# Design review: a minibinder against a Streptomycetaceae immunity protein

The target was a colicin immunity protein/pyocin immunity protein from Streptomycetaceae.

Target sequence: MSAGEMSRAEAVVLVQRITDADYASDDEVDGWLEGLGRALACPSGQVRDLIFWPPEGERSADEVVDQALAHRPVAL

Starting binder: SLSEEERIEQAFERVQEKLARFRRFFAEFYGEEKGERALAVILSSGRQQEKIRELAERLVREGKPVTLRHLNQLFRDALAEQ

In silico complex, binder last:
């Protein structure tokens, strides 16, 4: 779950899991979003918004991850 | 072991459970007032309940999970109904 341990492929799987609403509790999805935020160097709230409300309509999990990497607070 | 009718009822209940949890995310994005309004409409509207049942039937017959896109659309439809 650390940034050094989560690969891009692992991030894609986790985004897909969230997109499929495959969580049992709010704590579970919050933890996944926090882990994604750390891994992608993107605030977890921004990752959440890309997944839940994609600005250009429905996107694959791969595209969501790429978008998060492109919109990191330090690098646009 | 479960009949199709039982699977549809389970899917219906699961979609409703996910909608209740989705309210939080909707409220965080659009505001707490809109989140509360959407949930209230969903709980009180026969039309919205029928949409949820139709979705559950489709998901069971297609063997597909409910997704955030389904939940988002249902919440937005509920707001449009007011």

All structures and outcomes were computed rather than measured, with each effect judged by comparing predicted interfaces.

## The contacts around target F52 and W53

Round 1 gave the binder F22Y+L68D, which was predicted to impair its engagement with the target. Binder F22, in helix 1, had rested on target F52 and W53. Binder L68, in helix 4, had touched target I18, T19, A21 and F52, with a backbone hydrogen bond to T19. The variant could not be placed reliably. Burying a carboxylate was plausibly costly, but the two mutations were not separated.

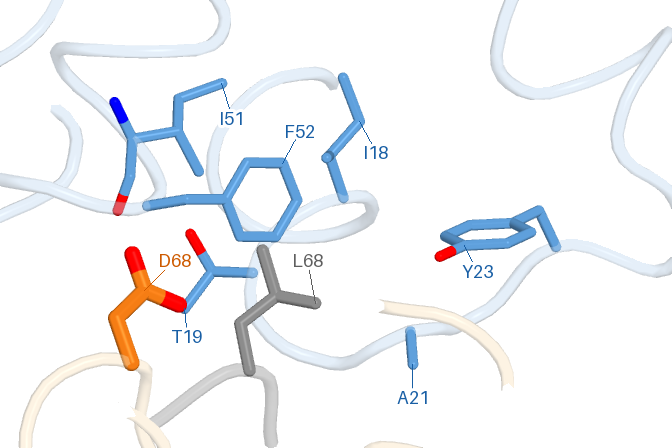
L68D beside target I18, T19, A21 and F52, with the old side chain gray, the new one orange and target residues blue. Dashes in these pictures mark polar contacts in a single prediction; the discussion ignores those that don't recur across predictions.

In round 2, L68F basically left predicted binding where it was. The larger ring gave up leucine's contacts with target I18, T19 and A21 and lay against F52 and W53 in a shifted pose. Binder K18 traded hydrogen bonds to the target backbone for a salt bridge with target D20. Gains and losses apparently balanced, and the starting design remained the incumbent.

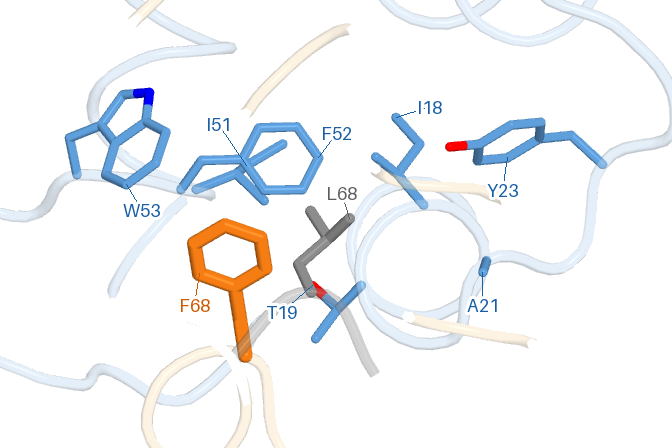
L68F with target I18, T19, A21, F52 and W53.

Round 3 evaluated F25M, and the prediction was unfavorable. Binder F25, in helix 1, had packed against target V29 and F52, whereas the methionine variant had no dependable pose. A flexible chain probably filled this hydrophobic site less well than a flat ring.

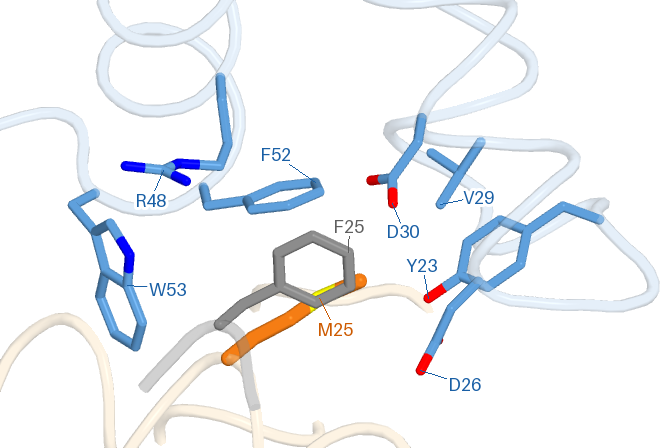
F25M among target Y23, V29, R48 and F52.

When round 4 introduced F22V+F29I into the incumbent, modelled binding was essentially unchanged. Both helix 1 positions lost target W53, and position 29 also lost target D49, leaving both new side chains on target F52. Smaller hydrophobic residues seemed tolerable as a pair, but they were not kept.

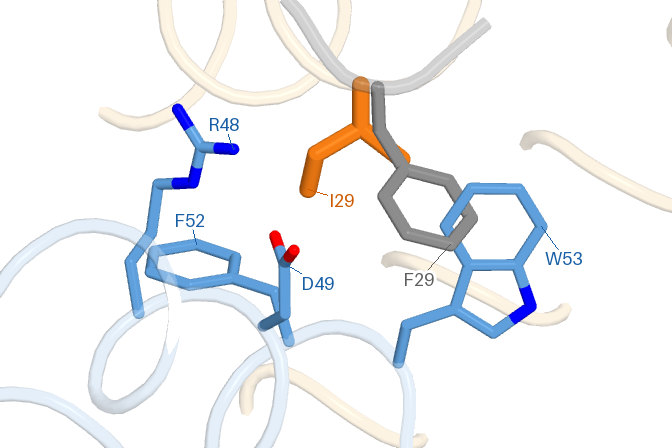
F29I near target R48, D49, F52 and W53.

After Y30M+R69K in round 5, the binder was expected to bind as before. Methionine lost the tyrosine's contact with target W53, while lysine in helix 4 formed a salt bridge with target E58, which arginine had only touched. The effects may have been small or may have cancelled, and the incumbent stood.

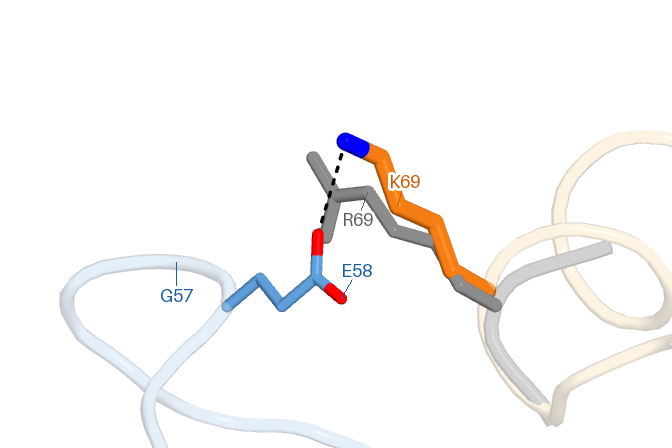
R69K beside target G57 and E58.

## The target's D20–Y23 stretch and the binder around it

With K18S in round 6, predicted engagement was impaired. Binder K18, in helix 1, had lain against target A21 and hydrogen-bonded to the backbone of A21 and Y23. No trustworthy pose emerged with serine, which presumably lacked the reach or charge this loop suited.

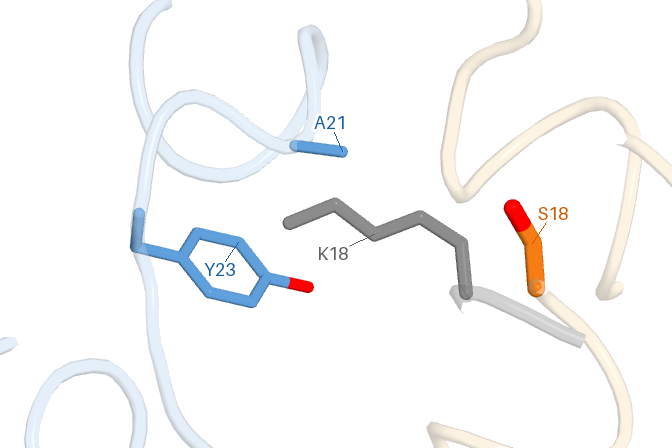
K18S beside target A21 and Y23.

In round 7, Q48L+V66T pushed predicted binding upward, and both mutations were carried forward. Binder position 48, in helix 3, had no lasting target contact before or after, and loop position 66 lost its faint touch on target D20 and A21. Binder L68 gained target I51, while binder K18 and R21 lost hydrogen bonds to the target's A21–A24 backbone. These contacts did not clearly explain the gain, and neither mutation could be credited alone.

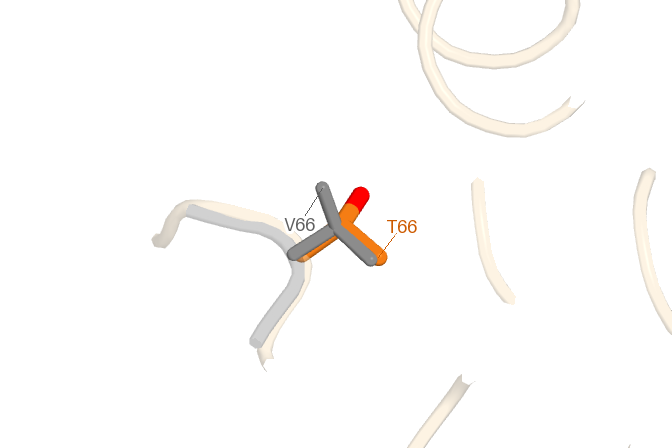
V66T, with the old binder laid onto the new pose and no target residue close enough to draw.

Round 8 evaluated K18E+E28F, and the computed verdict was strongly unfavorable. In the new incumbent, binder K18 grazed target D20 and A21, and binder E28, further along helix 1, formed a salt bridge with target R48. The variant lacked a credible pose. Repulsion from target D20, removal of the bridge, or both could have been responsible.

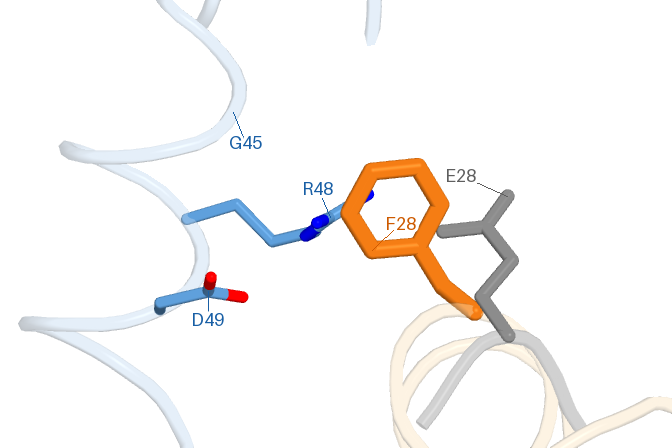
E28F near target G45, R48 and D49, with the variant laid onto the earlier design's pose.

When round 9 put F22Y+E28K into the incumbent, modelled binding weakened. Binder F22 had been nestled against target A21, Y23 and F52, and the variant's placement was uncertain. Lysine would have set a positive charge opposite target R48, and tyrosine's hydroxyl may have crowded its site. Each position had now appeared in two losing pairs, but neither had been changed alone.

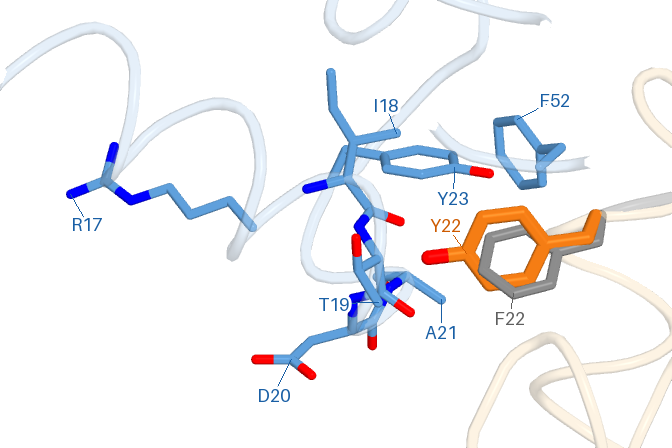
F22Y near target A21, Y23 and F52, with the variant laid onto the earlier design's pose.

After K18H in round 10, the binder was predicted to bind far more loosely. Lysine had only brushed target D20 and A21, yet histidine left no reliable pose, a larger loss than such light contact explained. Serine, glutamate and the mostly neutral histidine all removed a long, positive side chain, suggesting that charge near target D20 mattered more than any particular hydrogen bond.

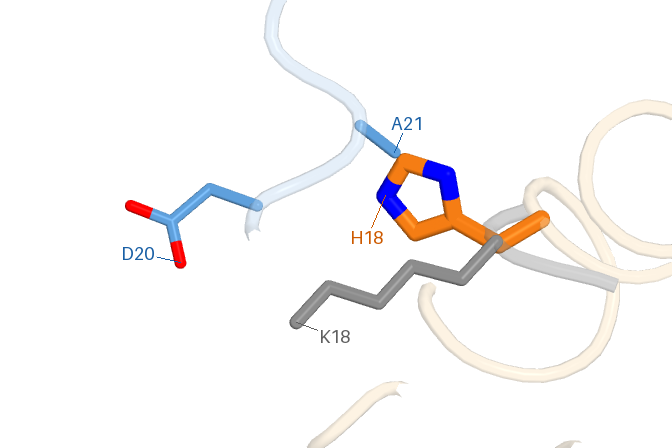
K18H beside target D20 and A21, with the variant laid onto the earlier design's pose.

## The target's V29 patch and binder helix 2

Once the binder took on F25L in round 11, its predicted engagement was severely impaired. Phenylalanine had spanned target V29, L33, R48 and F52, and the leucine variant found no convincing placement. Together with F25M, this suggested that the site needed the ring's size and shape as well as its hydrophobicity.

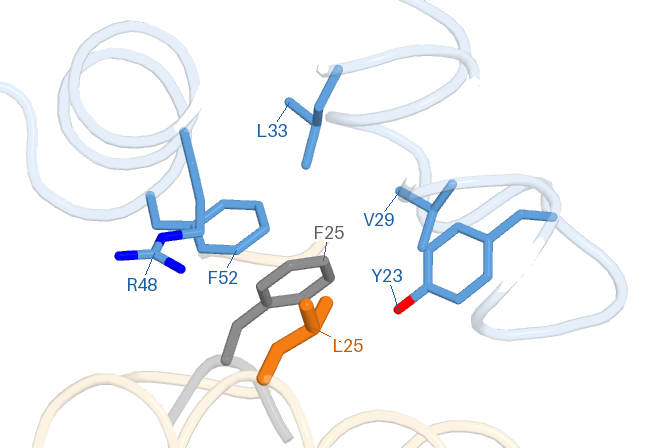
F25L among target Y23, V29, L33, R48 and F52.

In round 12, L39H pushed computed binding sharply upward and joined the incumbent. Neither leucine nor histidine at this helix 2 position made sustained contact with the target. Binder R21, however, regained its hydrogen bond to the backbone of target A24. An indirect effect on how helix 1 sat was possible, though the contacts left the size of the gain unexplained.

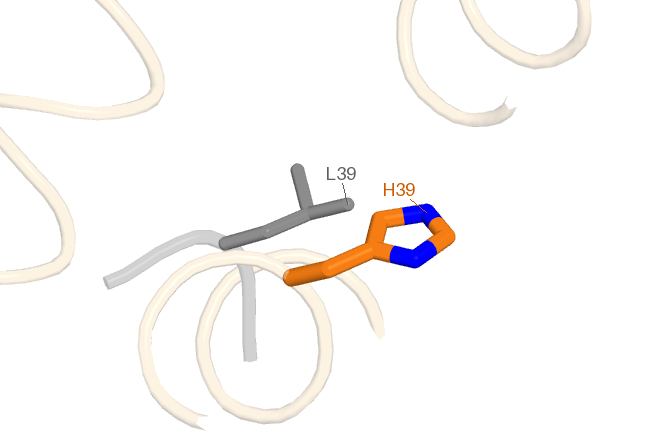
L39H, with no target residue close enough to draw.

## The target's A24 loop and acidic D26 and D30

Round 13 evaluated R21H, and the prediction was strongly unfavorable. Binder R21, in helix 1, had lain along target Y23 and A24 and hydrogen-bonded to the A24 backbone. Histidine merely skimmed target Y23 through D26, probably because it was too short to reproduce those contacts.

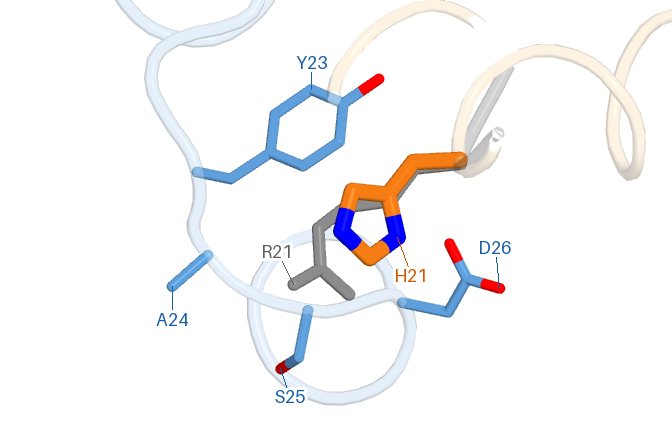
R21H beside target Y23, A24, S25 and D26.

When round 14 introduced R21S, modelled binding was greatly weakened. Serine hydrogen-bonded to target D26, and binder K18 switched its hydrogen bond from the backbone of target D20 to that of A21. The new polar contact apparently could not replace arginine's combination of packing, backbone bonding and positive charge.

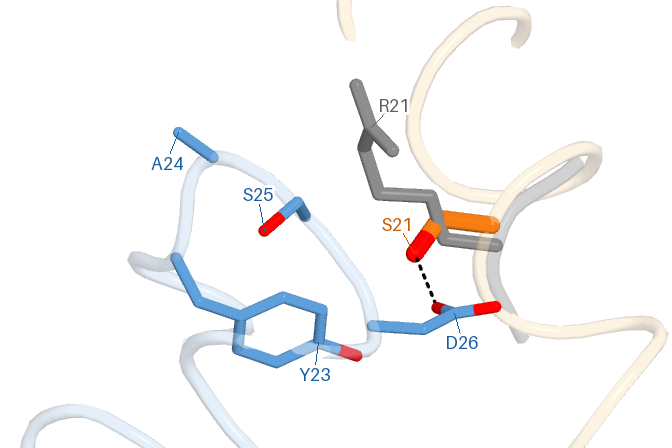
R21S beside target Y23, A24, S25 and D26.

After R24H in round 15, the binder was expected to bind much more loosely. Binder R24, a helical turn beyond R21, had touched target D26 and formed a salt bridge with target D30. Histidine yielded no well-defined complex, consistent with this acidic patch favoring a long, positively charged partner.

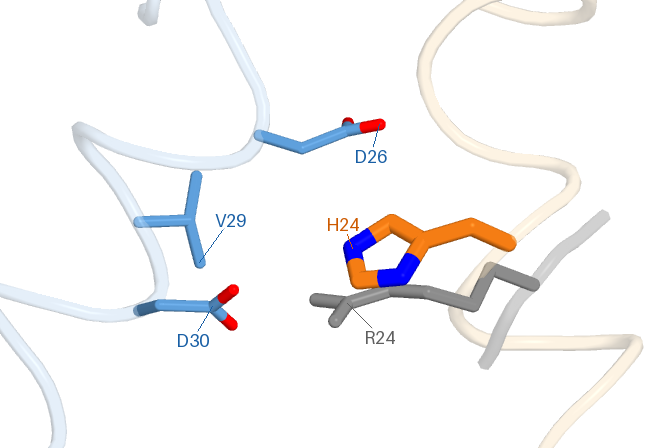
R24H facing target D26, V29 and D30.

## The rim at target D49 and W53

With F29P in round 16, predicted engagement was badly impaired. Proline still touched target W53, as phenylalanine had, but binder K18 and R21 lost their hydrogen bonds to the backbone of target D20 and A24, respectively, and made other contacts nearby. Proline lacks a backbone amide hydrogen and may have distorted helix 1.

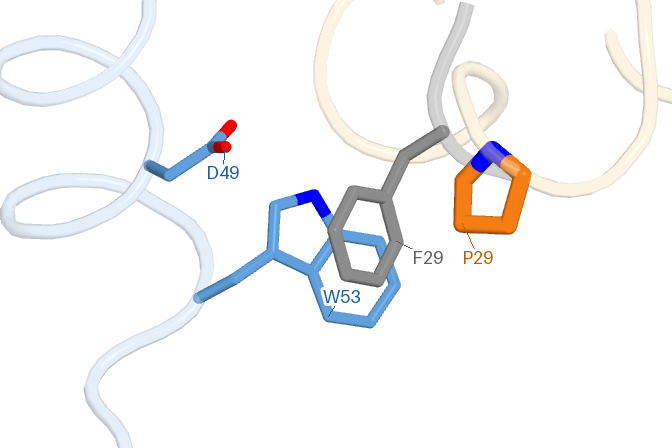
F29P beside target D49 and W53.

In round 17, F29R moved predicted binding upward and was kept. Arginine preserved the packing against target W53, while binder F26 lost its own contact with that residue. A positive charge could suit both the tryptophan ring and nearby target D49, but no salt bridge appeared, so this remained an inference.

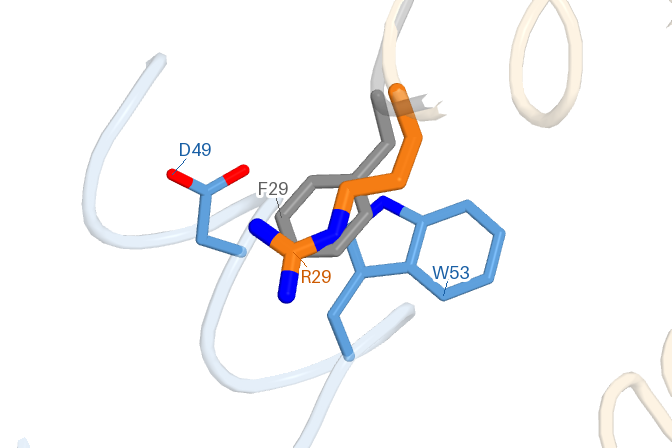
F29R beside target D49 and W53.

## The interface as a whole

The best design carried L39H+Q48L+V66T+F29R and was predicted to bind far better than the start, with a confidently modelled interface.

Final binder: SLSEEERIEQAFERVQEKLARFRRFFAERYGEEKGERAHAVILSSGRLQEKIRELAERLVREGKPTTLRHLNQLFRDALAEQ

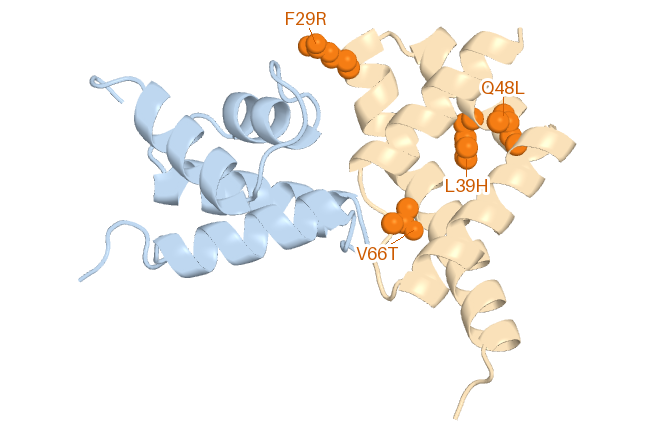
The final complex, with the target pale blue, the binder pale orange and side chains that differ from the start as orange spheres.

The predictions favored long, positive side chains along binder helix 1: K18 near target D20 and A21, R21 on target Y23 and A24, and R24 against target D26 and D30. They also favored an aromatic F25 over target V29, R48 and F52, and arginine at binder position 29 against target W53.

Support was less direct for an acidic E28 opposite target R48 and for hydrophobic residues at binder positions 22 and 68, around target F52, because the losing mutations there came in pairs. Binder Y30 and R69, at target W53 and E58, tolerated joint replacement. Away from direct contact, the predictions favored keeping binder H39 and the L48 and T66 pair.

They argued against shorter, uncharged residues at binder positions 18, 21 and 24, methionine or leucine at 25, and proline at 29. More tentatively, they disfavored tyrosine at 22, aspartate at 68 and removal of the negative charge at 28.